Target: Tautomerase family protein, from Pseudonocardiaceae (the sequence may be one domain of it): MPFVRITLSTDRPEPMRAAVAEGVRSALVSALGVPPDDRFQIVDAQPASAFHVDRHFLDGDRRDPVVVEITLTRGRTREMKLALYQAVVANLSEAGVRPDDVLILLRETEREDWSLGGGKMQLLDEDLIRKYGWSPAQD
Starting binder, a minibinder of 68 residues: MRQLEASELIRIAREVFREEGFDPDEVENDVLGLAYYQYLKQKSTGQGISEEEFRAKVRAYLARKRAQ

Structure prediction before any mutation:
Amino acid sequence: MPFVRITLSTDRPEPMRAAVAEGVRSALVSALGVPPDDRFQIVDAQPASAFHVDRHFLDGDRRDPVVVEITLTRGRTREMKLALYQAVVANLSEAGVRPDDVLILLRETEREDWSLGGGKMQLLDEDLIRKYGWSPAQD
Amino acid sequence: MRQLEASELIRIAREVFREEGFDPDEVENDVLGLAYYQYLKQKSTGQGISEEEFRAKVRAYLARKRAQ
Repeated sequence: MPFVRITLSTDRPEPMRAAVAEGVRSALVSALGVPPDDRFQIVDAQPASAFHVDRHFLDGDRRDPVVVEITLTRGRTREMKLALYQAVVANLSEAGVRPDDVLILLRETEREDWSLGGGKMQLLDEDLIRKYGWSPAQD
Repeated sequence: MRQLEASELIRIAREVFREEGFDPDEVENDVLGLAYYQYLKQKSTGQGISEEEFRAKVRAYLARKRAQ
């Protein structure tokens, strides 16, 4: 149940913004085993002038940043996180996004930090856990 | 349904752009976005698309673009 916020400039046309969102979804599937239909994404297109990013930090070159913020439950290993970052960059590179433009922030949370509607803590509901097959040991 | 290669999706999108009066070289990122959206979706889901369905998606995009 990862939640994704993608911030990128309006200089990238709508089809490219859609391809970026699809690339992140596909990376979550391939790297973390997220179900293909488990998608929560907001694409936030902003004017390029709103981006204040250190262009050459770490000897990179960030010309038109794509910021990918992924919030998920705790339990993934360092190796799974690296695989996710690499899959995101690879997929976005196929869509024409330079690797140096991709910035990823991963935020780990507890199940109780999620309310997915109605003011409820669905990730702690035993009937929903059973229905959707969420792992109680690694979430 | 057969999964189309990325190069085939790009070729088809470029054809439709020209048919609809757009220069695909002037809007290359639009072309690539449409093609790679479909390519990535096919790769992750295993679900292909027919050439005619993909052409229709490209035409629908261009209709929206023209209306802007």

Every structure, contact and effect described here is computed by a structural model: likely, perhaps, but not verified by experiment.

## Round 1: N29R

Binder residue N29 sits on helix 2 and packs on the target's P13 and M16. What happens if this short, neutral side chain becomes a long, positively charged arginine?

Prediction: the mutation is predicted to be helpful, and N29R joins the current lead. R29 packs on the target's R12 and P13, although its charge lies close to the like charge of R12. That proximity should count against it, so the gain probably comes from the longer side chain's packing, though the contacts don't settle the matter.

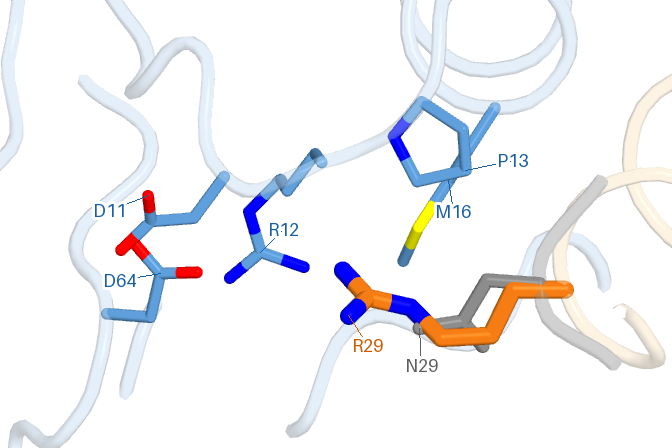
N29R on the binder, with the old side chain in gray, the new one in orange and target residues including R12, P13 and M16 in blue. Throughout, dashed lines are the polar contacts of just the one model drawn; the discussion ignores those that don't recur across predictions.

## Round 2: Y36Q

Further along helix 2, the binder's Y36 lies against the target's E94 and A95. Is a smaller, more polar glutamine better or worse here than the aromatic ring?

Prediction: predicted affinity increases, and the current lead now carries Y36Q as well. Q36 still packs on E94 and A95, adds A19, and forms a hydrogen bond to the backbone of the target's N91. Elsewhere, the binder's K43 loses its salt bridge with E94, and S44 no longer packs on S26. A likely reason for the net gain is that glutamine pairs polar bonding with packing in a compact side chain.

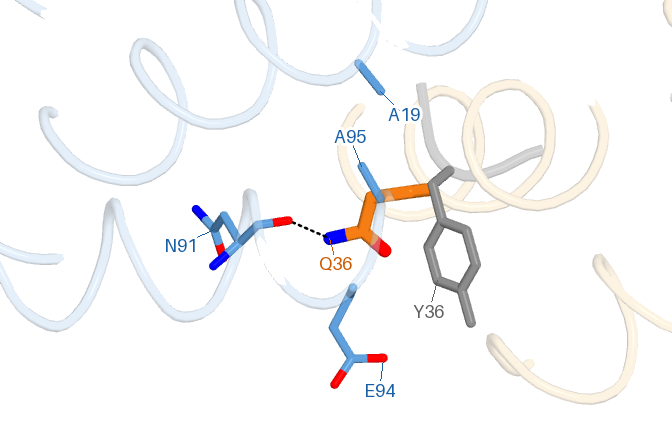
Y36Q beside the target's A19, N91, E94 and A95.

## Round 3: G33L/L34I

Two neighbors on helix 2 change together. The binder's G33 has only slight contact with the target's P15, M16, A19 and A95, while L34 packs on P15. Can the interface take a bulky leucine at 33 along with a reshaped side chain at 34?

Prediction: the pair is predicted to be very harmful, and the current lead is kept. The model no longer places either residue reliably against the target. Leucine is far larger than glycine, so crowding at position 33 is a plausible cause, but the two mutations were not separated.

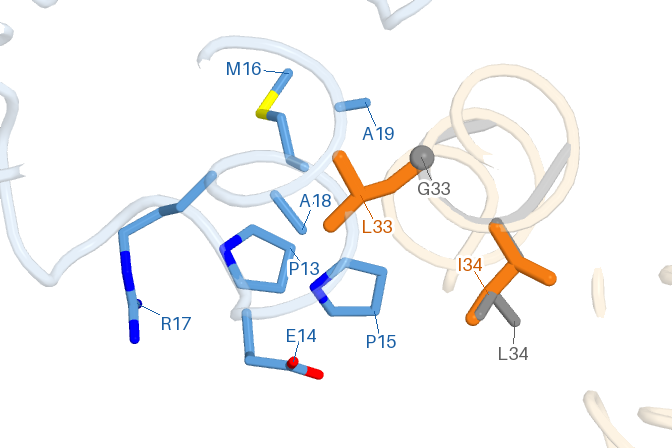
G33L/L34I laid onto the earlier design's pose, near the target's P15, M16 and A19.

## Round 4: S44V/G48P

Near the end of helix 2, the binder's S44 hydrogen-bonds to the target's R25. G48, in the loop that follows, has no steady contact with the target. What if S44 becomes valine while G48 becomes proline?

Prediction: predicted affinity rises, and both mutations enter the current lead. V44 gives up the hydrogen bond but packs on the target's R25, S26 and P36; P48 still touches nothing steadily. Valine's greater nonpolar surface may help, and proline may stiffen the loop. Since they came together, neither can claim the credit.

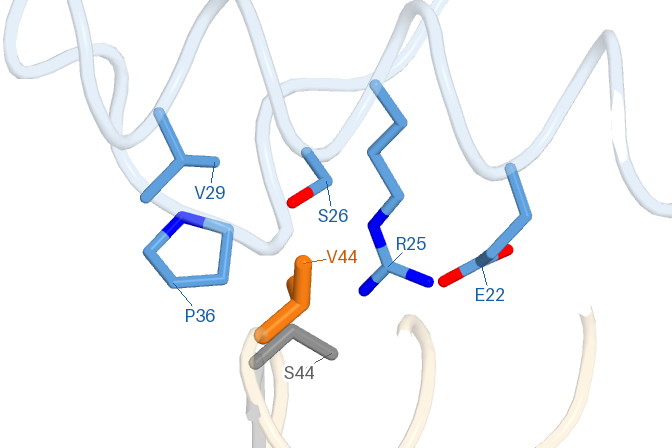
S44V beside the target's R25, S26 and P36.

## Round 5: L32A/Q36F

On the binder's helix 2, L32 packs on the target's A95. Q36 packs on A19, E94 and A95 and hydrogen-bonds to the backbone of N91. Would trimming the first to alanine and making the second aromatic improve the fit?

Prediction: predicted affinity falls, so the current lead stands. A32 has no steady target contact, and F36 keeps E94 and A95 but loses A19 and the hydrogen bond. Lost packing at 32 and lost polarity at 36 could each contribute; this round cannot apportion the blame.

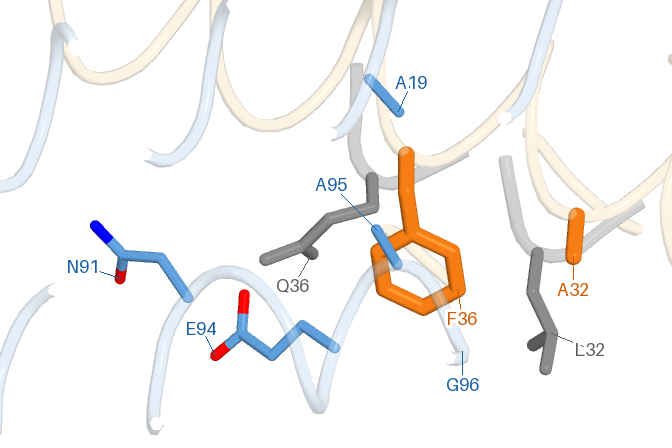
L32A/Q36F near the target's A19, N91, E94 and A95.

## Round 6: Q47K

The binder's Q47 is in the loop after helix 2, without steady target contact. Does adding a positive charge here matter?

Prediction: the mutation is predicted to be harmless, with predicted affinity about level, and the current lead is unchanged. K47 makes no steady contact either, which fits the flat result.

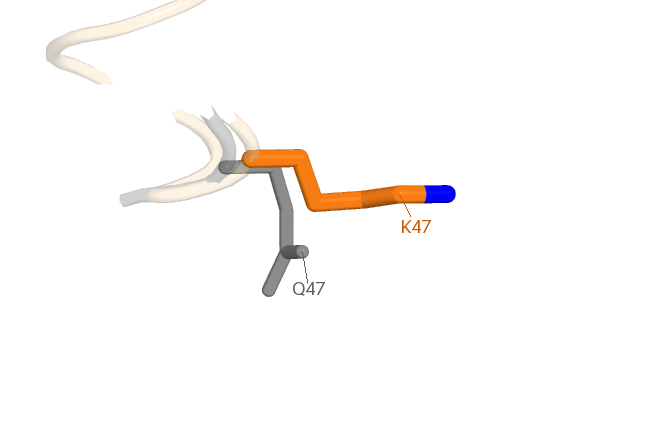
Q47K in the binder's loop, with no target residue close enough to be drawn.

## Round 7: Q38A

Q38 is on the binder's helix 2, yet it has no steady contact with the target. Is its polar side chain needed?

Prediction: swapping it for alanine makes little difference to predicted affinity. The current lead remains as it was. A38 also lacks steady target contact, so there was probably little at the interface to lose.

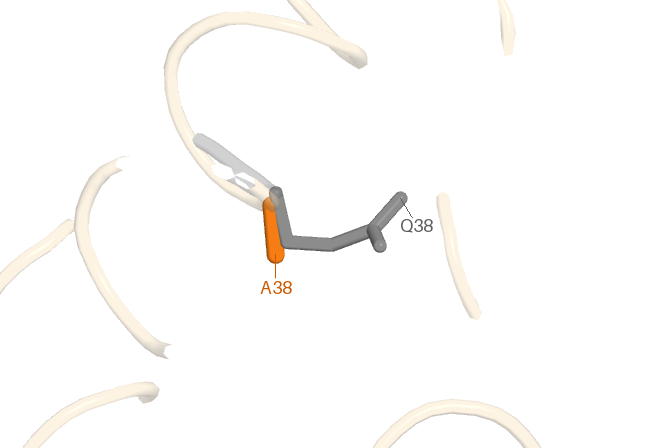
Q38A on helix 2 of the binder, with no target residue close enough to be drawn.

## Round 8: R64K

On helix 3, the binder's R64 forms a salt bridge with the target's E14. Can lysine, also positively charged, do the same job?

Prediction: the exchange is predicted to be harmless, though no improvement, and the current lead keeps R64. K64 retains the salt bridge with E14. Preserving the positive charge opposite an acidic residue is the likely reason.

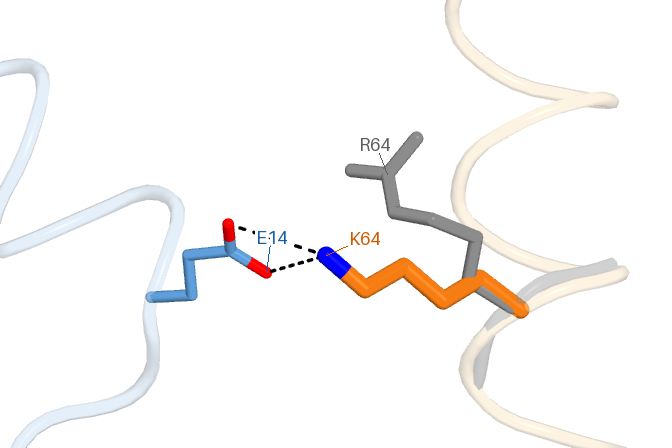
R64K beside the target's E14.

## Round 9: K41R

The binder's K41, on helix 2, packs on the target's E22. Does it matter which positively charged residue sits here?

Prediction: predicted affinity hardly moves, and K41 stays in the current lead. R41 comes close to the target's R25, a like charge, and its packing on E22 is no longer seen. Keeping the same charge may explain why so little changes overall.

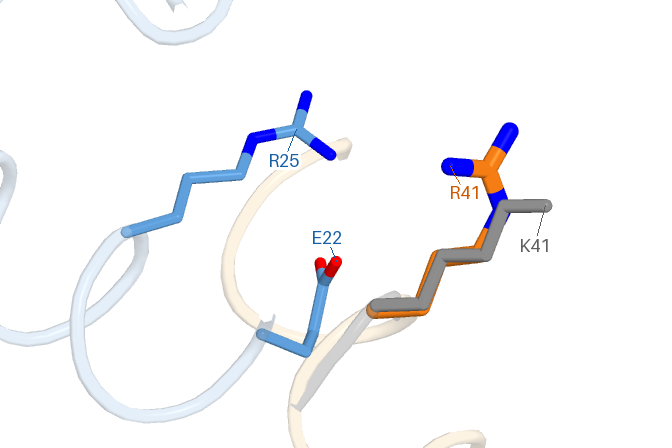
K41R near the target's E22 and R25.

## Round 10: L40I

The binder's L40 packs on the target's E22, S26 and N91 from helix 2. Isoleucine is just as nonpolar but branches differently. Is it an equal substitute?

Prediction: this one is predicted to be very harmful, and the current lead retains leucine. I40 packs on E22 and G23, losing S26 and N91. Q36 also loses its hydrogen bond to the backbone of N91, and K41 its packing on E22. The changed side-chain shape probably fits this patch less well.

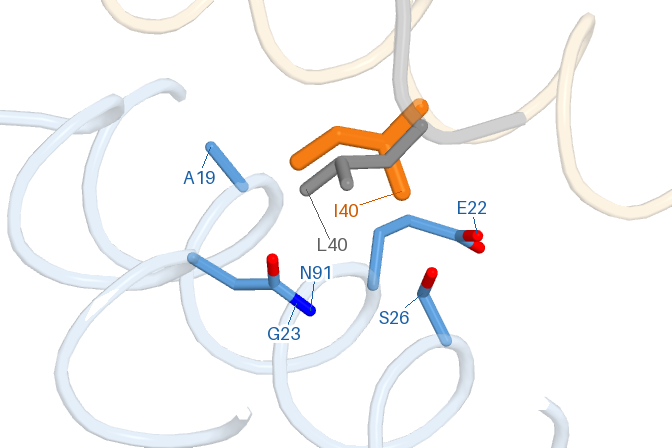
L40I near the target's E22, G23, S26 and N91.

## Round 11: Y61W

Y61, on the binder's helix 3, packs on the target's P15. Could a larger aromatic side chain serve here?

Prediction: predicted affinity decreases sharply, and Y61 remains in the current lead. The model cannot settle W61 against the target. Tryptophan is bulkier and also lacks tyrosine's hydroxyl group, so either difference might be to blame.

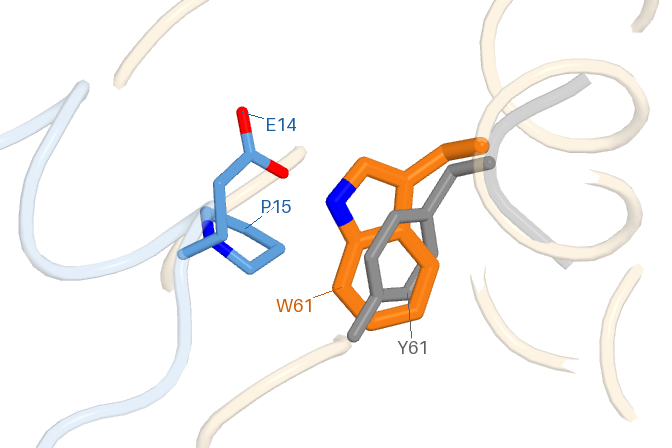
Y61W laid onto the earlier design's pose, beside the target's E14 and P15.

## Round 12: L40Y

Back to position 40 of the binder, where leucine packs on the target's E22, S26 and N91. What does a large aromatic residue with a hydroxyl group do instead?

Prediction: tyrosine is predicted to be harmless, neither gaining nor losing much, and the current lead keeps L40. Y40 packs on E22, G23, S26 and N91 and hydrogen-bonds to the backbone of N91. As with isoleucine, Q36 loses its hydrogen bond and K41 its packing. Unlike isoleucine, tyrosine keeps S26 and N91, which may be why it holds level.

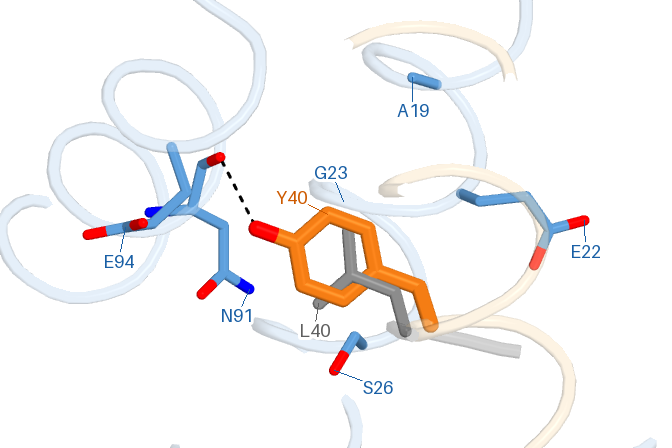
L40Y beside the target's E22, G23, S26 and N91.

## Round 13: Q47K/E53A

Here the loop mutation Q47K is paired with E53A on the binder's helix 3. Neither original residue has steady target contact. Does removing the negative charge at 53 alter the picture?

Prediction: little changes in predicted affinity, and the current lead goes forward without either mutation. K47 and A53 make no steady contact, though the binder's K41 loses its packing on the target's E22. Both sites appear to lie outside the working interface.

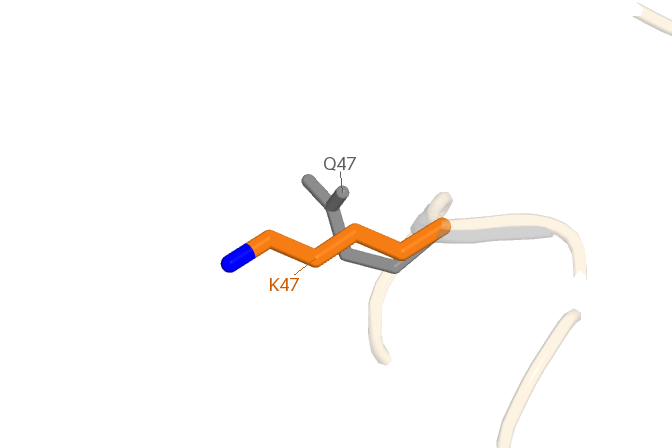
Q47K, from the Q47K/E53A pair, with no target residue close enough to be drawn.

## Round 14: Y61F

Phenylalanine keeps the aromatic ring of the binder's Y61, which packs on the target's P15, but drops the hydroxyl group. Is the ring enough?

Prediction: the mutation is predicted to be very harmful, so Y61 stays in the current lead. F61 has no reliable placement at the interface. The loss of the polar hydroxyl is the likely culprit, although the listed contact, packing on P15, does not show what that group does.

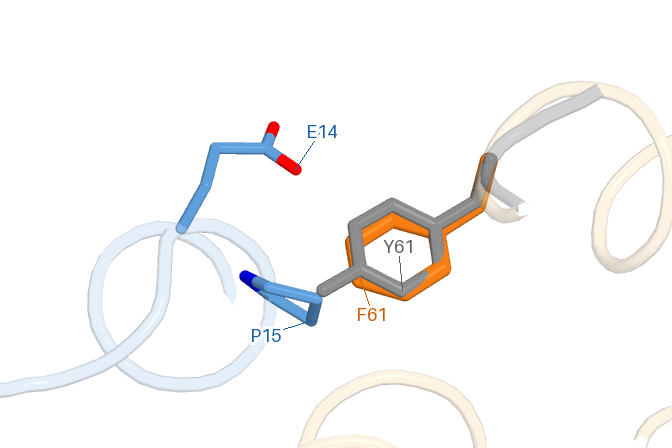
Y61F laid onto the earlier design's pose, beside the target's E14 and P15.

## Round 15: L32Y/Y61S

Now the binder's L32, which packs on the target's A95, becomes tyrosine, while Y61, which packs on P15, becomes serine. Can a ring at 32 make up for losing one at 61?

Prediction: predicted affinity drops heavily, and the current lead is untouched. Neither new residue is placed with confidence. Serine has a hydroxyl but no ring to pack, a plausible weakness, yet the shared change leaves the role of L32Y open.

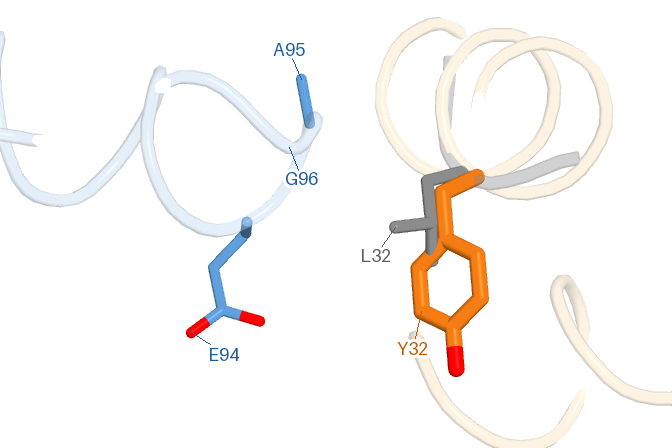
L32Y, from the L32Y/Y61S pair, laid onto the earlier design's pose near the target's E94 and A95.

## Round 16: R29F/T45W

In the current lead, the binder's R29 hydrogen-bonds to the backbone of the target's D11 and packs on P13 and M16. T45 makes only faint contact with R25. What if both become aromatic?

Prediction: the pair is predicted to be very harmful, and the current lead holds. The model finds no dependable position for F29 or W45. Phenylalanine cannot replace arginine's charge or side-chain hydrogen bonding, but the bulky W45 may be equally responsible.

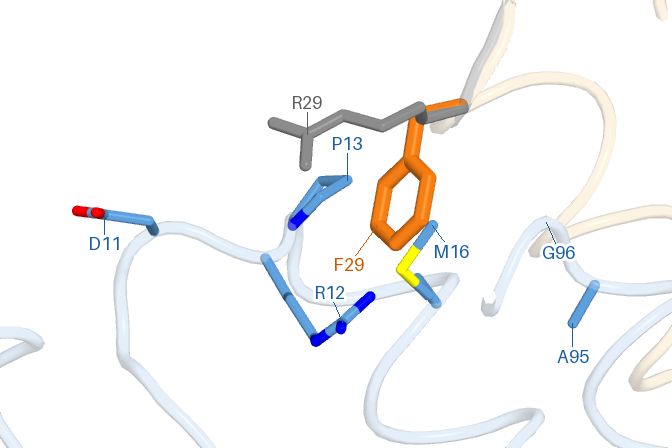
R29F, from the R29F/T45W pair, laid onto the earlier design's pose near the target's D11, P13 and M16.

## The final design

The best design carries N29R/Y36Q/S44V/G48P, and its predicted affinity is far higher than the starting binder's.

Final binder: MRQLEASELIRIAREVFREEGFDPDEVERDVLGLAQYQYLKQKVTGQPISEEEFRAKVRAYLARKRAQ

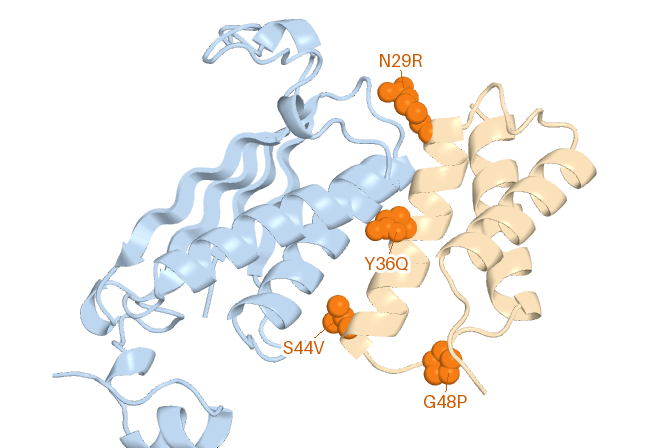
The whole final complex, with the target in pale blue, the binder in pale orange and the changed side chains as orange spheres.

## What this target wants from a binder

The predictions favor a binder whose helix 2 carries most of the interface, with helix 3 adding Y61 and R64.

At 29, they favor a long, positively charged side chain near the target's D11, P13 and M16. At 36, compact, polar glutamine beats tyrosine; phenylalanine did worse, but only alongside L32A. Position 40 suits leucine or tyrosine, which both reach the target's S26 and N91, and isoleucine is best avoided.

Tyrosine at 61 looks hard to replace: tryptophan and phenylalanine each fail alone, and serine fails alongside L32Y. Keep a positive charge at 64, facing the target's E14. At 41, lysine and arginine are about equal.

Some advice is less certain. Valine at 44 is favored together with proline at 48, not proven alone. Leucine at 32 is the safer choice, since both replacements came in harmful pairs. The same caution applies to adding bulk at 33 or 45 and to reshaping 34. D30 and Y37 also touch the target but were never varied, so their importance is open.

Positions 38 and 47 tolerate change, as does 53 in its one paired test. They offer freedom for other design needs, but little predicted gain in affinity.